User: My target is a TatD family hydrolase from Treponema: MFTDSHCHLRHISQKTAHFPLILKAMQEEKYPFIMDIGTDVGDFMPRYKAVADAWGTAGNVPDFIHFSAGLWPGRAAIEHRAEAMRMLETDIQAILKSGQSYSAVGECGIDRYWNHAGAAGTGTGDLAGEELLFLEQLALAERYGLAVIIHSRDGFEPTLRCIDEVGWHRGVIHCFSYGKKEAEAFLERGWYLSFPATITYADNAETASEIAELVRMVPDDRLLLETDAPYLAPQPVRREVNTPLNIPYTYRAASEYRHCSIEHLCSTVYRNCCRLFSVLHSQRF

My starting minibinder is: MDIPEYVNGLSPEELKKFMKVLESFIFGDDDDDDDDDDDIKDFKKVISNLSYEDQDYLYWMLER

Structure prediction before any mutation:
């Protein structure tokens, strides 16, 4: 009964021939909720097709798999923002018209490690353009009543400034990598925090204690867990293509840090994903 | 080391080799160290100094 709040299913399909078996195994293990995350212009239909083809039912996907659409803060989307945003809105409309009860705008946000370097190649160095792309996606989410899925790396202050500017505080900081003070700032605003298998990476007691304190401080009603698959395999299975089937390692670590049962944690994360990712126009609380 | 600047300085051929070495660190592969040329050895040194998280995100950025 494990929920995965953030994975890249098409990327998994590109890295292993076992993808159809992985989908079947998630059904057999009764995974109730998987969020597949968009990152690029126009990627919803290719991502949907990758899942539908592997599932083997013409044009259909499993009912436990849901889709976001969003623009990771990469050079192409930043440099061609107006066109990228028009195409993103088209993808959002397609997802909603497909009858999905769960979605989000994301993955979007700030990456100052790559973009701050001012490098040619992969980074842009256009810090203002990065923020404008993020602000427009926050505004898009507000217009559609959708949650936001945020990527934030080396960019706590600009991330916080952008979310405060728009004031749409319905979302999650995925793959949370900041400290306790930063966590408090997001939680005070009502954001969810999500942890991937990096919480299994501690190789000494001091690091493990710091991770445990961070994971423990998040209230039950603001905690998510994720794989970020095919990336970030848990420590015991590092050097393998990660999949949502590995999320139990992350649940086990989080349950130990939080002093709760895995059963409690499974129920908590599932309820949080359903609450967060519900499309508001169809939502009844 | 400034990794974004380092990879931006690689030729297209060097980048292909770098990506293959990086893939093996993340997803596993059978590499024969005896056949490694100097470029491959240098790439392995750079990548081995990265955290697991940074290896995966570097790969993500470069495959885009």
């Amino acid at each position: 009964m494990f929920t995965d709040s953030h994975c890249h299913l098409r990327h998994i399909s590109q890295k292993t021939a076992h993808f159809p078996l992985i989908l079947k195994a998630m059904q057999e293990e009764k995974y109730p909720f998987i969020m597949d995350i968009g990152t690029d212009v126009g990627d919803f239909m290719p991502r949907y097709k990758a899942v539908a083809d592997a599932w083997g039912t013409a044009g259909n996907v499993p009912d436990f798999i849901h889709f976001s659409a969003g623009l990771w803060p990469g050079r192409a989307a930043i440099e061609h923002r107006a066109e990228a945003m028009r195409m993103l809105e088209t993808d959002i409309q397609a997802i909603l018209k497909s009858g999905q009860s769960y979605s989000a705008v994301g993955e979007c946000g700030i990456d100052r490690y790559w973009n701050h370097a001012g490098a040619a190649g992969t980074g842009t160095g256009d810090l203002a353009g990065e923020e404008l792309l993020f602000l427009e996606q926050l505004a898009l989410a507000e217009r559609y009543g959708l949650a936001v899925i945020i990527h934030s790396r080396d960019g706590f202050e600009p991330t916080l400034r952008c979310i405060d500017e728009v004031g749409w505080h319905r979302g999650v900081i995925h793959c949370f990598s900041y400290g306790k003070k930063e966590a408090e700032a997001f939680l005070e605003r009502g954001w969810y925090l999500s942890f991937p298998a990096t919480i299994t990476y501690a190789d000494n007691a001091e690091t493990a204690s710091e991770i445990a304190e961070l994971v423990r401080m998040v209230p039950d009603d603001r905690l998510l867990l994720e794989t970020d698959a095919p990336y970030l395999a848990p420590q015991p299975v590092r050097r393998e293509v990660n999949t949502p089937l590995n999320i139990p390692y992350t649940y086990r670590a989080a349950s130990e840090y939080r002093h709760c049962s895995i059963e409690h944690l499974c129920s908590t994360v599932y309820r949080n994903c359903c609450r967060l990712f519900s499309v508001l126009h169809s939502q009844r609380f | 080391m400034d990794i974004p600047e380092y990879v931006n300085g690689l030729s297209p051929e060097e980048l292909k080799k770098f990506m293959k070495v990086l893939e093996s660190f993340i997803f596993g592969d059978d590499d024969d160290d005896d056949d490694d040329d100097d470029d491959i050895k240098d790439f392995k040194k750079v990548i081995s100094n990265l955290s697991y998280e940074d290896q995966d995100y570097l790969y993500w950025m470069l495959e885009r």

Where do they meet?

Model: Binder helix 4 lies against target Trp72, Trp114, Tyr231 and Leu232, with salt bridges to target Lys15, Arg153 and Arg238. Helices 1 and 2 add flanking contacts. All structures and outcomes here are computed, not measured in an assay.

User: Binder Ser24 hydrogen-bonds to target Arg239, Glu53 touches target Thr198, and Leu58 and Met61 meet target Trp114. Can I order Ser24Asp, Glu53Ile, Leu58Asn and Met61Asn without losing binding?

Model: No, predicted binding drops sharply, and no reliable pose emerges. Polar asparagines may suit the tryptophan surface poorly, though any of these changes could contribute.

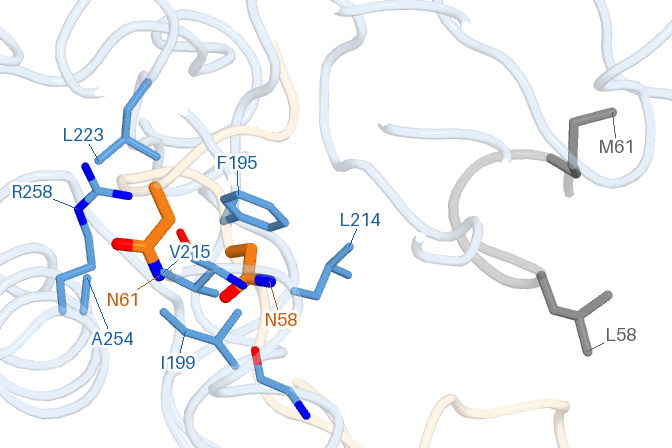
Met61Asn and Leu58Asn overlaid on the earlier pose, with old side chains gray, new ones orange, and target residues including Phe195 and Ile199 blue. Here and below, any dashes link polar atoms that lie close in one sampled model; the discussion ignores those that don't recur across predictions.

User: Binder Tyr52 touches target Tyr201 and Arg238, Asp56 grips target Leu232 and Arg238, and Arg64 pairs with target Asp40. Could Tyr52Asp, Asp56Ser and Arg64Gln weaken the interaction?

Model: Yes, it is predicted to weaken. Binder Asp52 gains a salt bridge to target Arg238, but positions 56 and 64 lose theirs. Serine also drops the hydrogen bond to target Leu232's backbone, plausibly loosening an anchor.

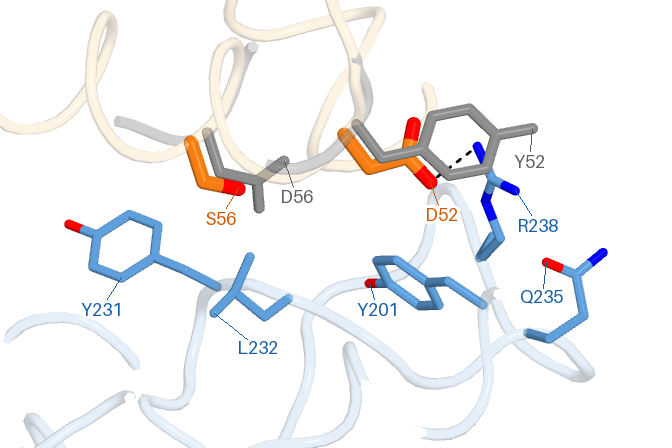
Tyr52Asp and Asp56Ser with target Tyr201, Leu232 and Arg238.

User: Binder Ile3 and Ile26 graze the target, Leu62 has no lasting contact, and Glu63 bonds to target Lys15 and Tyr231. Would Ile3Leu, Ile26Ala, Leu62Gln and Glu63Asp strengthen the grip?

Model: No, the modelled grip weakens. Binder Asp63 keeps those bonds, but Phe27 and Tyr59 stop resting against target Lys15, which may explain the loss.

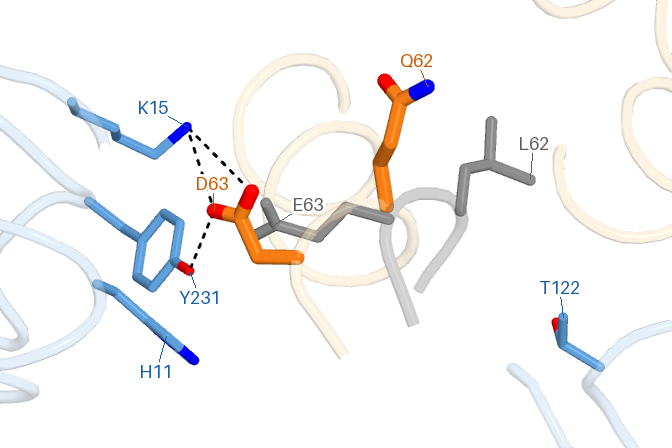
Glu63Asp and Leu62Gln with target His11, Lys15 and Tyr231.

User: Binder Pro4 touches target Tyr113 and Trp114, Phe25 brushes target Arg239, and Tyr52 meets target Arg238. What is your estimate for Pro4Val, Phe25Tyr and Tyr52Asp?

Model: Binding is preserved, by this prediction. Binder Asp52 adds a salt bridge to target Arg238 and a hydrogen bond to target Gln235, without a net gain. The start remains the running best.

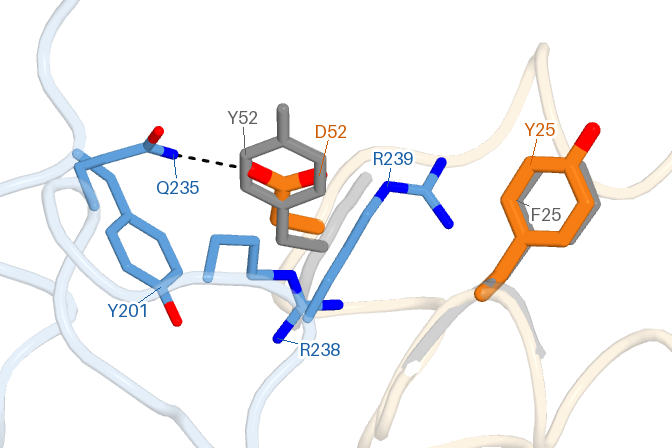
Tyr52Asp and Phe25Tyr with target Gln235, Arg238 and Arg239.

User: Binder Ile26 skims target Arg239, while Trp60 lies against target Thr39, Trp72 and Tyr231. Can I order Ile26Val and Trp60Phe without losing binding?

Model: Yes, predicted binding holds steady, though neither change is kept. Phenylalanine still reaches both aromatic partners, suggesting a smaller ring suffices.

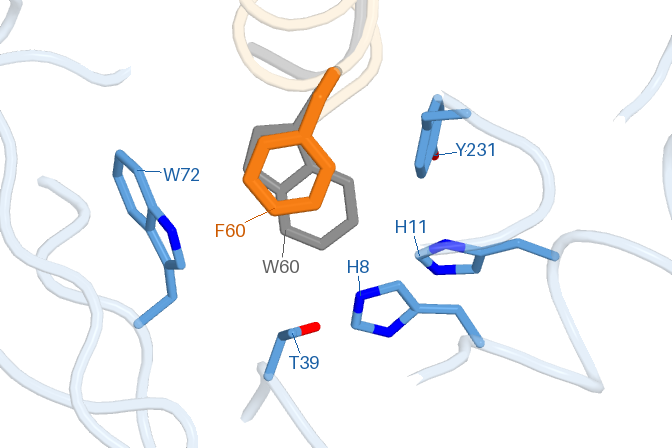
Trp60Phe with target Thr39, Trp72 and Tyr231.

User: Binder Asn8 hydrogen-bonds to target Ala120, Ile26 is peripheral, and Asp54 and Arg64 pair with target Arg153 and Asp40. Could Asn8Ser, Ile26Val, Asp54Thr and Arg64Gln weaken the interaction?

Model: Unlikely; it is predicted to strengthen, making this variant the running best. Binder Thr54 hydrogen-bonds to target Arg153 and touches target Tyr113, while binder Phe27 gains target Pro230 and Tyr231. Threonine's hydroxyl and methyl may suit this mixed patch, but its effect is not isolated.

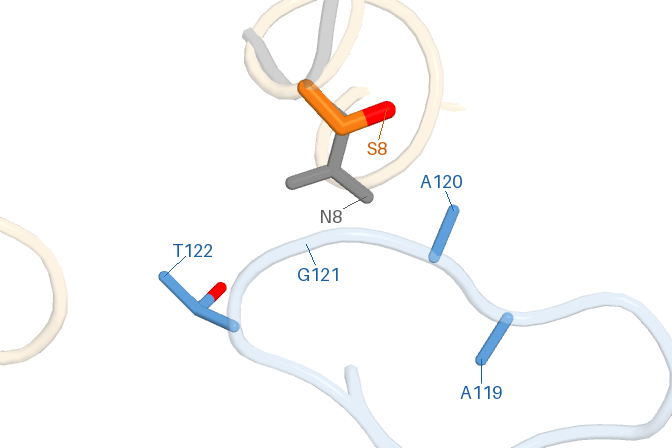
Asn8Ser with target Ala119, Ala120 and Thr122.

User: Binder Tyr52 and Gln55 contact target Arg238, and Leu58 and Met61 cover target Trp114. Would Tyr52Met, Gln55Ile, Leu58Ile and Met61Glu strengthen the grip?

Model: No, predicted binding is far weaker, with no dependable pose. Isoleucine cannot replace glutamine's side-chain hydrogen bond, and burying glutamate against tryptophans may be costly.

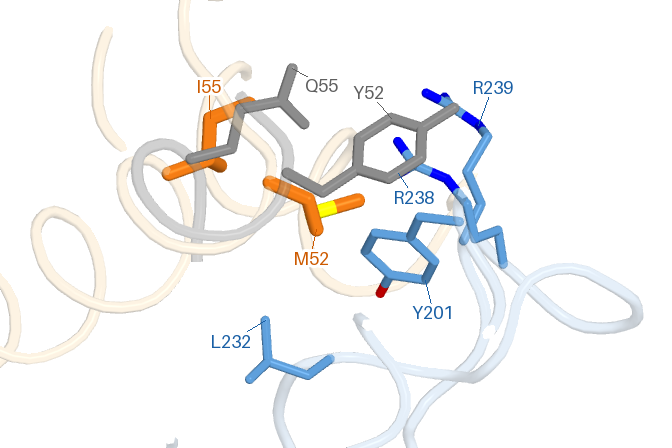
Tyr52Met and Gln55Ile with target Tyr201 and Arg238.

User: Binder Asp2 bonds to target His116, Phe27 nestles against target Pro230 and Val241, and Tyr52 and Asp56 hold target Arg238. Do Asp2Tyr, Phe27Asn, Tyr52Phe and Asp56Glu strengthen, weaken or preserve binding?

Model: They weaken it greatly, by this prediction, leaving the binder's placement uncertain. Losing the ring at 27 and lengthening the acid at 56 are plausible causes.

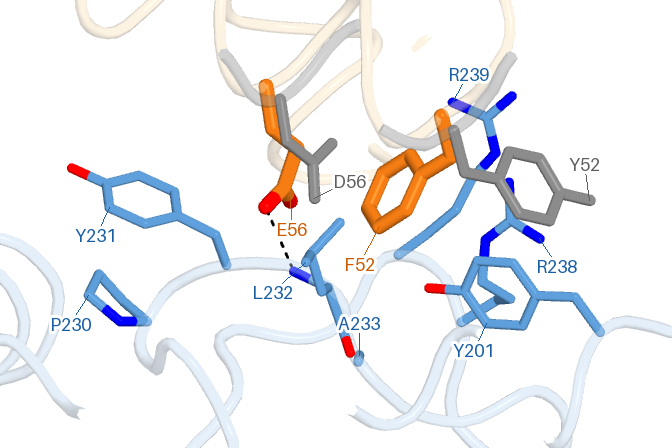
Asp56Glu and Tyr52Phe with target Tyr201, Leu232 and Arg238.

User: Binder Phe25 leans on target Arg239, and Glu53 on target Thr198 and Leu232. Can I order Phe25Arg and Glu53Pro without losing binding?

Model: No, expected binding falls steeply, and no clear pose forms. Arginine may repel target Arg239, while proline could distort helix 4.

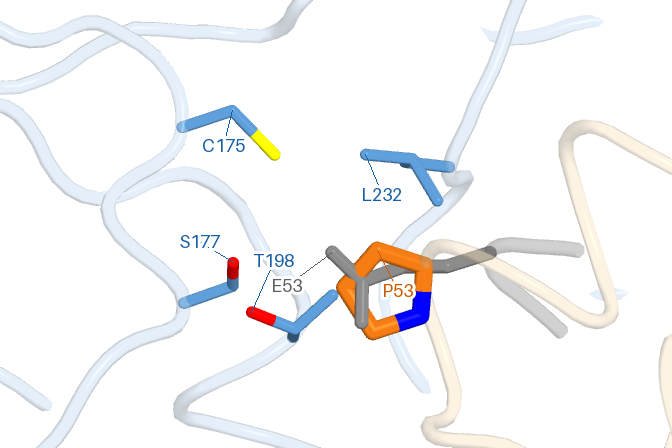
Glu53Pro with target Thr198 and Leu232.

User: Binder Phe27 sits among target Lys15, Pro230, Tyr231 and Val241, and binder Glu63 pairs with that lysine. Could Phe27Tyr and Glu63Arg weaken the interaction?

Model: Yes, the prediction is much weaker, without a trustworthy pose. Reversing the charge probably repels the lysine, and the added hydroxyl may fit poorly.

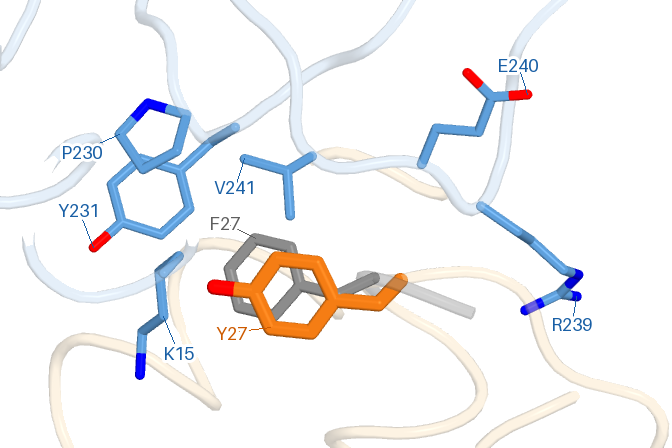
Phe27Tyr overlaid on the earlier pose, with target Lys15, Pro230 and Val241.

User: Binder Val26 grazes target Arg239, Glu53 touches target Thr198, and Leu58 meets target Trp114. Would Val26Thr, Glu53Ala and Leu58Ser strengthen the grip?

Model: No, the computed grip is far weaker and the pose unresolved. Shortening positions 53 and 58 may remove support for helix 4.

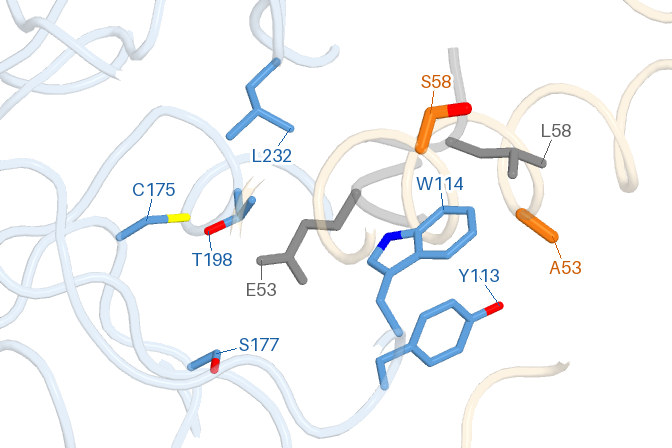
Glu53Ala and Leu58Ser overlaid on the earlier pose, with target Trp114 and Thr198.

User: Binder Tyr52 rests on target Tyr201 and Arg238, while binder Trp60 and Met61 share target Trp72. What is your estimate for Tyr52Asp, Trp60Phe and Met61Ala?

Model: Binding strengthens, by this prediction, and this becomes the running best. The smaller residues at 60 and 61 keep their partners, while binder Asp52 and Glu23 gain salt bridges to target Arg238 and Lys15. Charge pairing may help, but Tyr52Asp also appears in variants that do not improve, so the combination gets the credit.

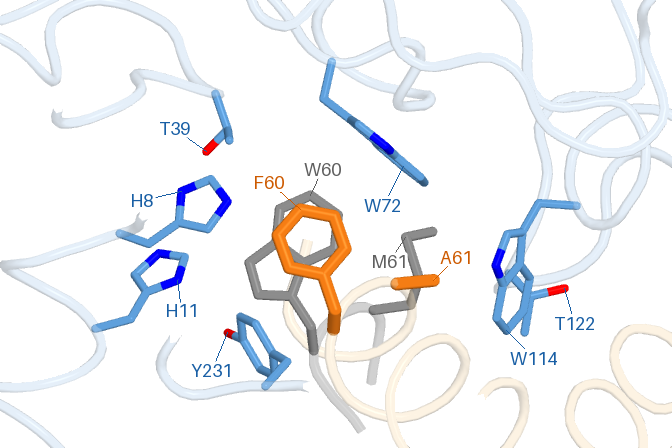
Trp60Phe and Met61Ala with target Trp72, Trp114 and Tyr231.

User: Binder Glu23 and Tyr59 hold target Lys15, Asp52 pairs with target Arg238, and Glu53 touches target Thr198. Can I order Glu23Tyr, Asp52Pro, Glu53Ser and Tyr59His without losing binding?

Model: No, predicted binding drops sharply, with no credible pose. Stripping acids from a face that meets lysine and arginines probably contributes.

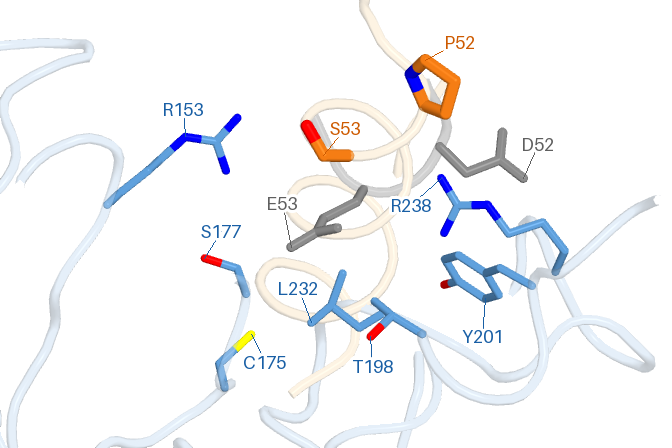
Glu53Ser and Asp52Pro overlaid on the earlier pose, with target Arg153, Thr198 and Arg238.

User: Binder Pro4 touches target Tyr113 and Trp114, while binder Lys17 has no stable partner. Could Pro4Val and Lys17Arg weaken the interaction?

Model: Unlikely; modelled binding improves, giving a new running best. Binder Val4 additionally reaches target Ala119 and Thr122, and its neighbours gain contacts, while binder Arg17 stays unengaged. Helix 1 may sit more snugly, though the earlier neutral variant containing Pro4Val suggests context matters.

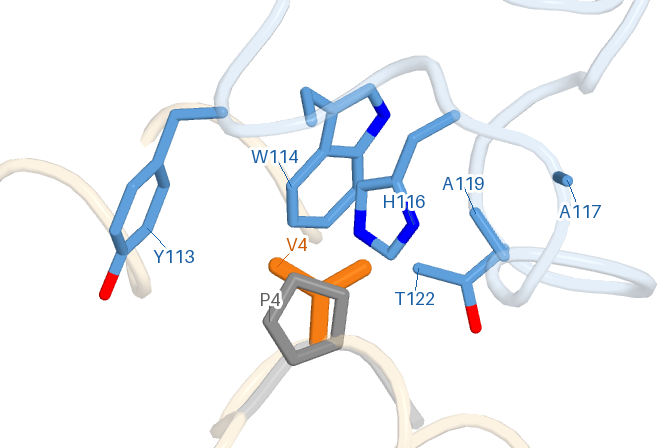
Pro4Val with target Tyr113, Trp114, Ala119 and Thr122.

User: Binder Phe25's backbone hydrogen-bonds to target Arg239, and Leu58 now only brushes target Trp114. Would Phe25Tyr and Leu58Ile strengthen the grip?

Model: No, predicted binding is far weaker, with no settled pose. The contacts do not explain this. Phe25Tyr is tolerated in an earlier variant, so suspicion falls on isoleucine, whose branching near the backbone suits helices less well.

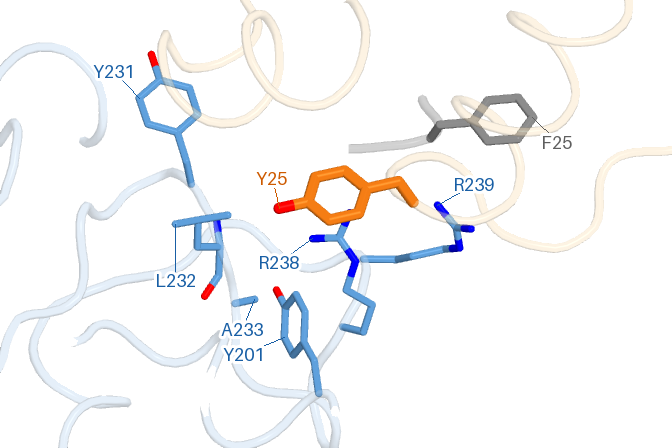
Phe25Tyr overlaid on the earlier pose, with target Arg238 and Arg239.

User: Which design is best overall?

Model: The one carrying Pro4Val, Asn8Ser, Lys17Arg, Ile26Val, Tyr52Asp, Asp54Thr, Trp60Phe, Met61Ala and Arg64Gln. It has a confidently modelled interface and far better predicted binding than the start: MDIVEYVSGLSPEELKRFMKVLESFVFGDDDDDDDDDDDIKDFKKVISNLSDETQDYLYFALEQ

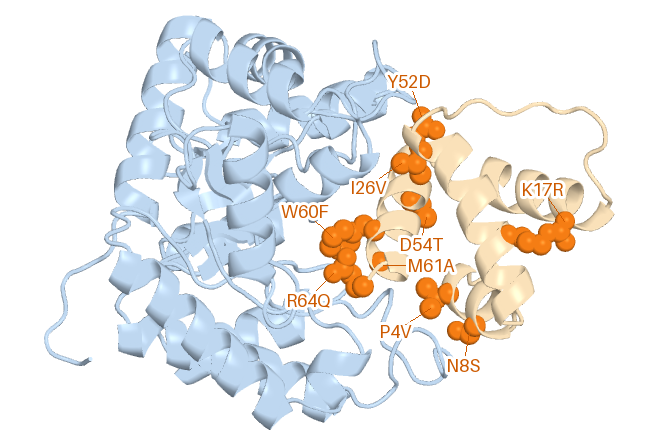
The final complex, with the target pale blue, the binder pale orange and changed side chains as orange spheres.

User: What does this target want from a binder?

Model: The predictions favor acids facing its positive charges: binder Asp52 and Asp56 at target Arg238, Glu53 at target Arg153, and Glu23 at target Lys15. They favor rings at binder 27, 59 and 60 around target Tyr231, and binder Tyr57 hydrogen-bonding to target Asp111. Compact binder Val4 and Ala61 suit target Trp114, with a small polar residue at binder 8 beside target Ala120.

They disfavor replacing binder Phe27, Glu53, Asp56 or Leu58, putting proline at 52 or 53, and placing arginine at 25 or 63. Each warning comes from combined changes, so individual blame remains an inference.